Student: The site on Stress responsive A/B Barrel Domain protein is mostly helical, with hydrophobic side chains lying among charges of both signs. How can a binder cover the greasy parts while accommodating the charges?

The target sequence is MTEQTRRSFLGRLAKGAALGGLLLLPGQPASAGSAKKGFIHQVYFWLRKPENEQDKARLLEGLRMLSKVKTIREYHIGVPAGATRDVVDASYAISWMLVFKDKAAQDAYQVDPIHLKFVEEYSALWSKVVVYDSIAVE

The starting minibinder, 85 residues long, is MTEQELRERLAEIVEDMIDEIEYAQELVSAAYVLEMAAIAKKYPYPSPDGEDERRMQAAFDRFVERMRPLKSAKEALEALLALLQ

Modelled complex:
């Protein structure tokens, strides 16, 4: 089997898997309250090289691309605000806050082709990520 | 064989290696998508004790861990290809 024929065959298999990934995950029914009031996904990134401004700029570029995922209702890209009180954890480099309609929209975001590209291109930039997911009480 | 002919043959080999890495990246992404779909079906949200979320986090962590060395290797080969041209 020639190298070109092998790549063509394997490429067709990969396309089939990618097409399956374009479909939204089967929606889990959200509770009626949480579906109406949103799902918040808050992410904090620590850079592998904290003083590297170019790496920080690259991660911001990636997040701007990531903000185009259609299931995102609202987003915020931030940096520590400069507060110094002990209760304020300002040790992260970049914050990434998302509002989704519900958990199913967040799950679809996790497998969106844009999100997959984001992980592929930018995941080497961070050393640590902390995530806080929440649903509305009210 | 001339130096130019050697460079061209080496460049073809490096291009083939880059193609193989890109294919592996496609497989890593496809596996992640399939894992996430299977978790959502078997452990519908909300699952007891957050089992759906733990399994989805594990799938994502594997995706990152597998993708990182592929990206690093691809970047190294792209740099080598630029030197051969």
């Amino acid at each position: 089997m020639t190298e070109q024929t092998r790549r063509s065959f394997l490429g067709r298999l990969a396309k089939g898997a990618a097409l399956g990934g374009l479909l939204l995950l089967p929606g889990q029914p959200a509770s009626a309250g949480s579906a109406k009031k949103g799902f918040i996904h808050q992410v904090y990134f620590w850079l592998r090289k904290p003083e590297n401004e170019q790496d920080k700029a690259r991660l911001l570029e990636g997040l701007r691309m990531l903000s185009k995922v259609k299931t995102i209702r609202e987003y915020h890209i931030g940096v520590p605000a400069g507060a110094t009180r002990d209760v304020v954890d300002a040790s992260y480099a970049i914050s990434w806050m998302l509002v989704f309609k519900d958990k199913a929209a967040q799950d679809a975001y996790q497998v969106d082709p844009i999100h997959l590209k984001f992980v592929e291109e930018y995941s080497a930039l961070w050393s640590k990520v902390v995530v806080y997911d929440s649903i509305a009480v009210e | 064989m001339t130096e130019q002919e050697l460079r061209e043959r080496l460049a073809e080999i490096v291009e083939d290696m880059i193609d193989e890495i890109e294919y592996a990246q496609e497989l890593v992404s496809a596996a992640y998508v399939l894992e996430m779909a299977a978790i959502a079906k078997k452990y519908p949200y909300p699952s007891p004790d957050g089992e759906d979320e733990r399994r989805m986090q594990a799938a994502f962590d594997r995706f990152v861990e597998r993708m990182r060395p592929l990206k690093s290797a691809k970047e190294a080969l792209e740099a080598l290809l630029a030197l051969l041209q």

Tutor: We can compare each mutant with the incumbent, the best design so far, from which it is made. Every structure and outcome here reflects a computational prediction of the interface rather than an experiment.

Student: What happens with D19->R in the binder's first helix and E53->K in its second?

Tutor: Predicted binding is much weaker. D19 forms a salt bridge with target R7, and E53 grazes target K103, whereas the mutant has no reliable placement. Both substitutions put positive charge near positive charge, so repulsion is plausible, though their effects cannot be separated.

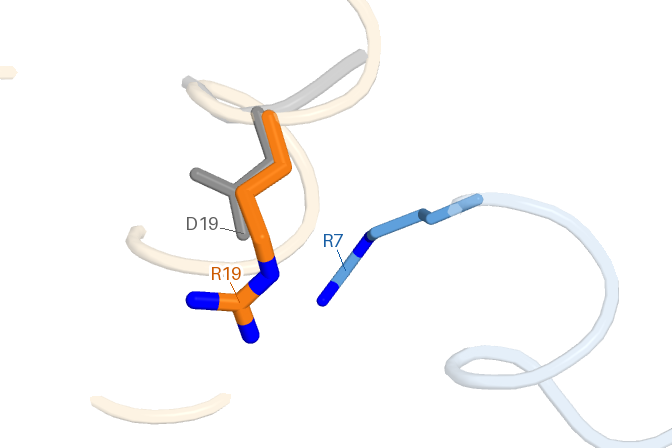
D19->R is overlaid on the earlier pose beside target R7, with the old side chain gray, the new one orange and target residues blue. Each close-up shows one of several predicted models, with close polar atoms joined by dashes; the discussion ignores those that don't recur across predictions.

Student: And F63->Q, in the second helix?

Tutor: It gives much weaker predicted binding. F63 rests against target L116 and V119, and with glutamine the binder finds no convincing position. A polar amide is probably a poor replacement for a ring covering hydrophobic side chains.

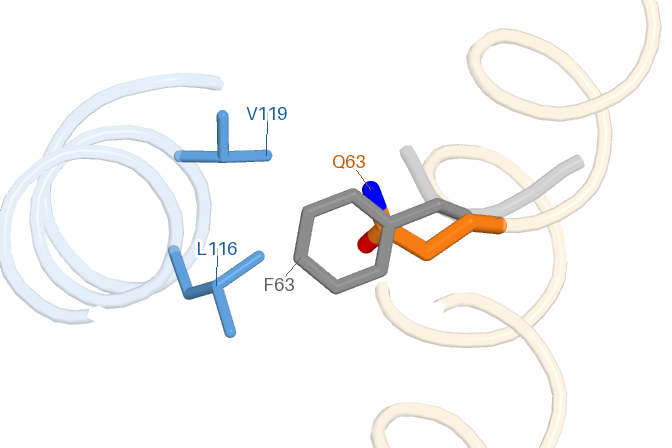
F63->Q is laid onto the earlier pose with target L116 and V119.

Student: What about D16->E, in the first helix?

Tutor: Predicted binding is about the same, so the start remains the incumbent. D16 only brushes target R7, and the longer glutamate has no steady partner. Binder D19 also stops packing against R7, apparently at little cost.

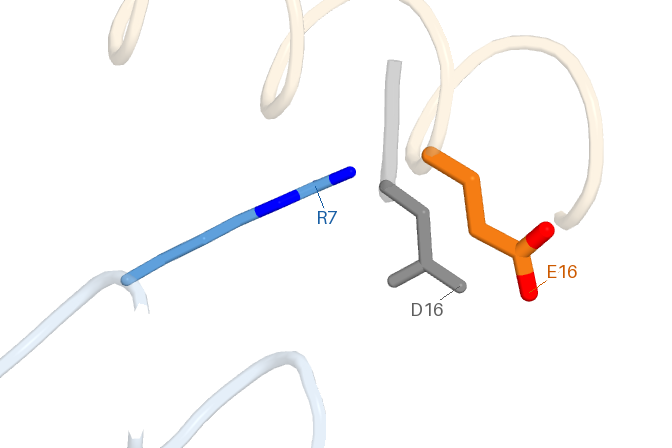
D16->E is shown with target R7.

Student: How does F60->L, in the second helix, fare?

Tutor: Binding is predicted to be weaker. F60 lies against target H115 and V119, while the mutant's placement is uncertain. Leucine is still hydrophobic, which suggests that the ring's size or flat shape matters too.

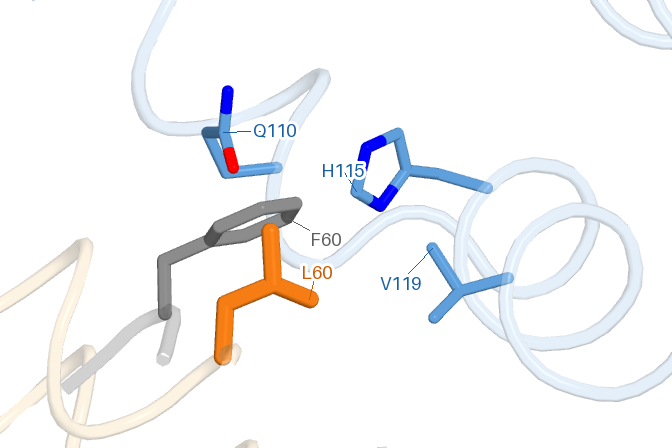
F60->L appears with target Q110, H115 and V119.

Student: Suppose the first helix takes both Y23->L and Y32->Q?

Tutor: That mutant has much weaker predicted binding. Y23 covers target L10, while Y32 packs against target Q110, V111 and L116 and hydrogen-bonds to the Q110 backbone. Without them, no dependable pose emerges. Lost aromatic surface is a likely cause, but either substitution could dominate.

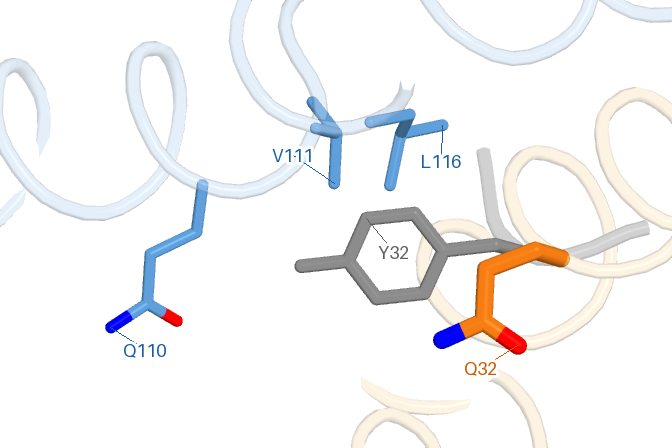
Y32->Q is shown among target Q110, V111 and L116.

Student: What does Y45->E do in the binder's loop?

Tutor: Predicted binding is stronger, and this mutant becomes the incumbent. Tyrosine packs against target K103, whereas glutamate only skims it. Opposite charges attract without close packing, which may explain the gain. Elsewhere, binder V33 trades target G21 for V111 and L116, binder M36 gains target Q110, and binder Y32 loses V111.

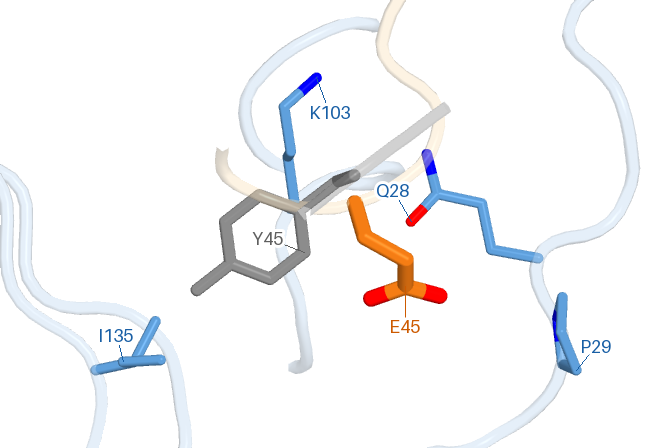
Y45->E appears with target Q28, P29, K103 and I135.

Student: And E20->L, in the first helix?

Tutor: The prediction is weaker binding. In the incumbent, E20 forms a salt bridge with target R7, despite lying near the like-charged target E3. Leucine keeps no steady contact, so the attraction seems worth more than relief from that repulsion.

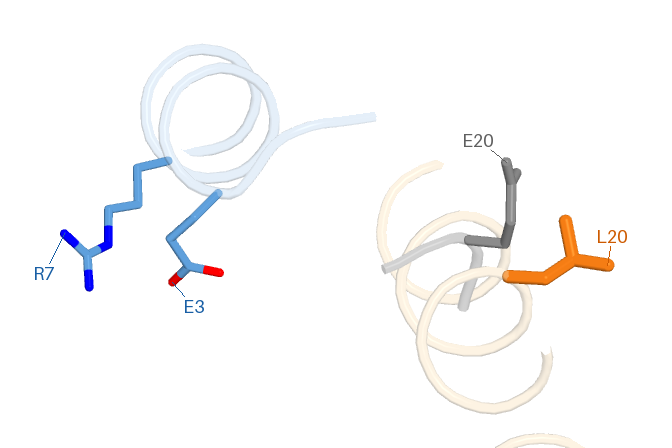
E20->L is shown beside target E3 and R7.

Student: What comes of Y32->K in the first helix with P46->D in the loop?

Tutor: Predicted binding becomes much weaker. Y32 hydrogen-bonds to target Q110 and packs against it and L116, while P46 leans on target K103. The mutant cannot be placed with confidence. Lysine may replace the ring poorly, but removing proline could also loosen the loop.

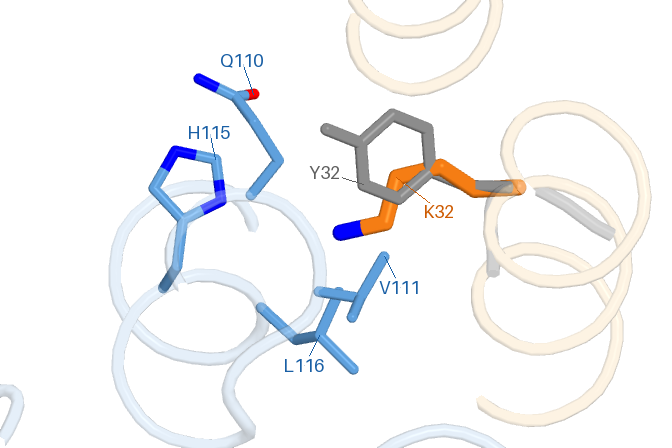
Y32->K is superimposed on the earlier pose with target Q110, V111, H115 and L116.

Student: How about E75->D, in the second helix?

Tutor: Stronger predicted binding makes this the incumbent, carrying E45 and D75. Neither acid at position 75 contacts the target steadily, and binder D19 loses its salt bridge with target R7. The contacts do not explain this gain.

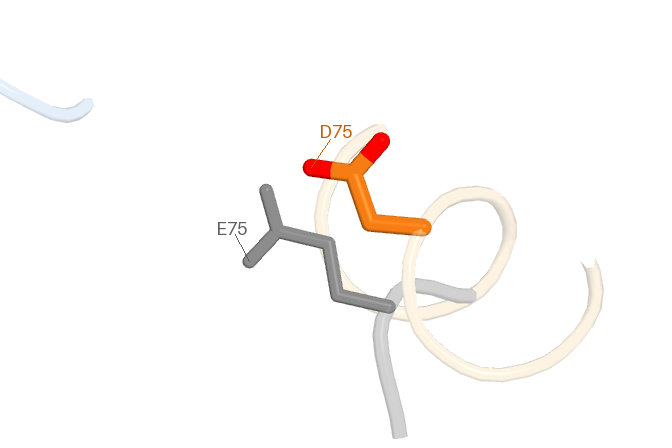
E75->D is shown with no target residue near enough to draw.

Student: What follows from Q25->H and S29->L together in the first helix?

Tutor: Binding is predicted to be much weaker. H25 keeps glutamine's packing against target E120 and adds a hydrogen bond, while L29 packs against target L116, which serine hardly reaches. Other contacts come and go, with binder V33 losing L116 and binder V64 losing target S123. Added bulk may disturb the neighboring fit, though neither substitution can be singled out.

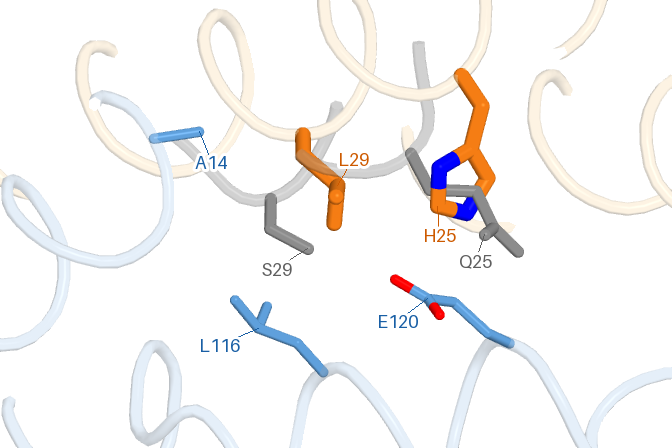
Q25->H and S29->L appear with target A14, L116 and E120.

Student: And M67->Q, in the second helix?

Tutor: Predicted binding is essentially unchanged, and the incumbent keeps methionine. Both side chains pack against target E120, so similar length and flexibility may be enough here.

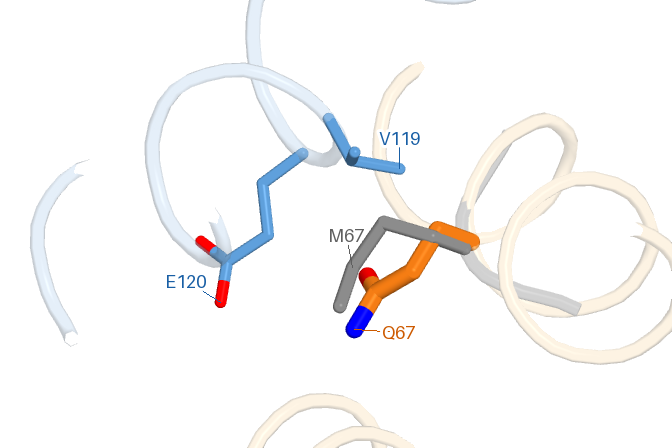
M67->Q is shown beside target V119 and E120.

Student: What about R68->Q, next along that helix?

Tutor: It makes predicted binding much weaker. Although near the positive target R48, R68 hydrogen-bonds to the backbone of target S123 and W126 and packs against S123 and A124. Glutamine merely brushes that area, the pose shifts, and binder Y32, V33 and V64 lose contacts. Arginine's reach and hydrogen-bond donors probably help position the helix.

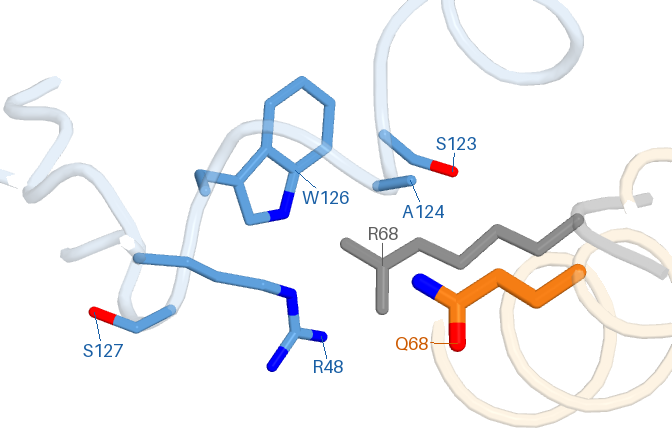
R68->Q appears with target R48, S123, A124, W126 and S127.

Student: How does the loop substitution P44->Q turn out?

Tutor: Predicted binding is weaker. Proline lightly touches target K103, and glutamine has no lasting contact. So small a contact explains little, but proline's rigidity may help shape the loop.

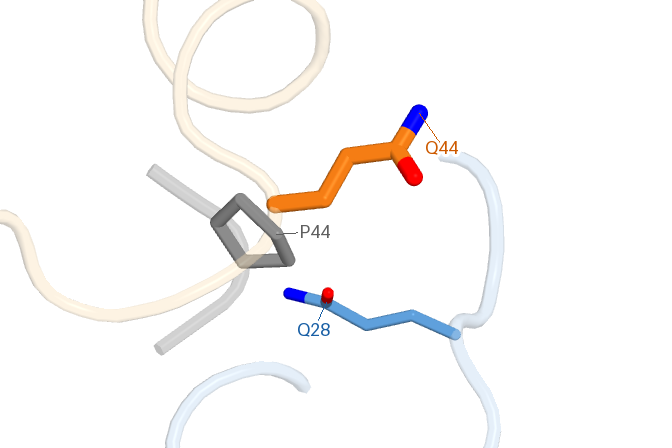
P44->Q is shown with target Q28.

Student: And E45->W, in the same loop?

Tutor: Much weaker binding is predicted. Glutamate grazes target S31 and K103, while tryptophan packs against K103 in a shifted pose. Binder Y43 loses its backbone hydrogen bond to K103, binder Y32 and A40 lose packing, and binder K71 approaches the like-charged target R58. Together with the tyrosine comparison, this suggests that an acid suits position 45 better than a ring.

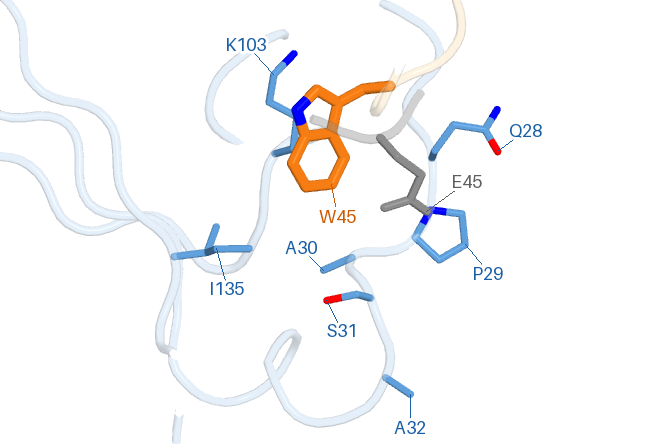
E45->W appears with target residues including S31, K103 and I135.

Student: What happens with M56->K and S72->P, both in the second helix?

Tutor: Predicted binding is stronger, and both enter the incumbent. M56 scarcely touches target K103 and D107, whereas K56 forms a salt bridge with D107 despite the nearby K103. S72 has no steady contact, but P72 packs against target A124. The pose shifts, pairing binder E53 with K103 while bringing it near D107, and binder M36, A40 and Y43 give up contacts. Either the charge pairing or the proline could be responsible.

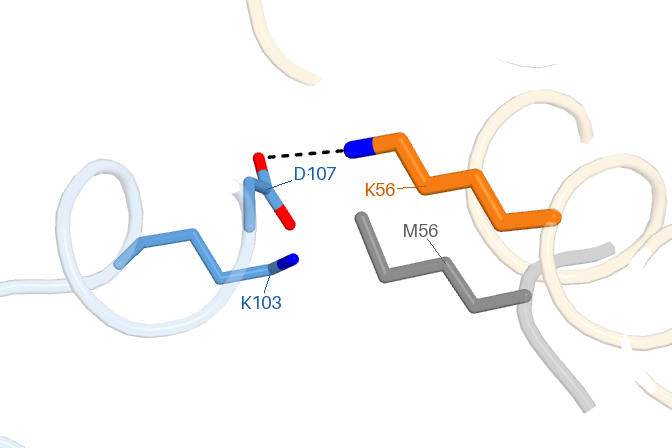
M56->K is shown with target K103 and D107.

Student: What does V33->W do in the first helix?

Tutor: It leaves predicted binding much weaker. Valine fits against target A17 and L116, while tryptophan meets target A18, G21 and V111 instead. The binder moves, and its D19 and Y23 lose packing against target R7 and R6, respectively. The large ring probably cannot fit the incumbent's arrangement.

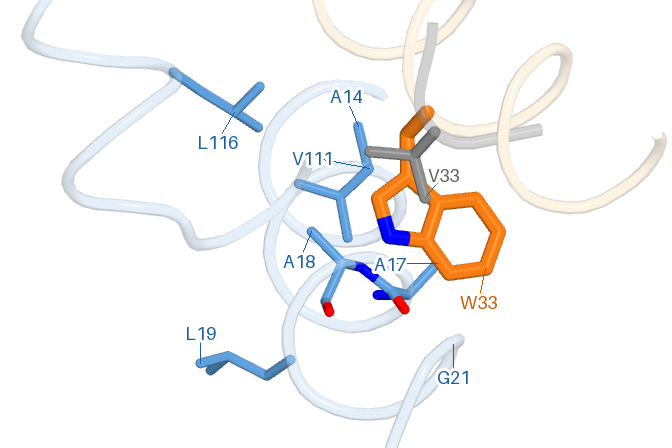
V33->W appears with target residues including A17, A18, G21, V111 and L116.

Student: Which design is best overall?

Tutor: The one carrying Y45->E, M56->K, S72->P and E75->D. Its interface is confidently modelled, and its predicted binding is much stronger than the start's.

Its sequence is MTEQELRERLAEIVEDMIDEIEYAQELVSAAYVLEMAAIAKKYPEPSPDGEDERRKQAAFDRFVERMRPLKPAKDALEALLALLQ

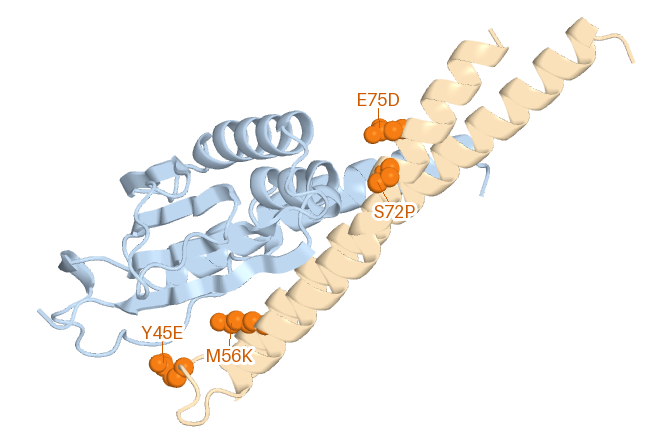
The whole final complex shows the target in pale blue and the binder in pale orange, with side chains that differ from the start as orange spheres.

Student: So what does this target want from a binder?

Tutor: The predictions favor an aromatic center, with binder F60 and F63 covering target H115, L116 and V119. Binder Y32 probably belongs to it, adding hydrogen bonds to target Q110, although its substitutions always come paired with another. Nearby, binder position 33 suits a compact hydrophobic side chain.

Around that center, they favor complementary polar groups: acids at binder 20 and probably 19 facing target R6 and R7, glutamate at binder 45 near target K103, and arginine at binder 68 near target A124. The binder's K56 and P72 are favored as a pair, P44 is worth keeping, and D75 helps for unclear reasons. Its positions 16 and 67 tolerate glutamate and glutamine, respectively.

They argue against reversing the binder's charges at 19 and 53 together, combining H25 with L29, removing the central rings, or placing tryptophan at 33 or 45. Extra local contact appears to be a poor trade when it costs the fit of the wider interface.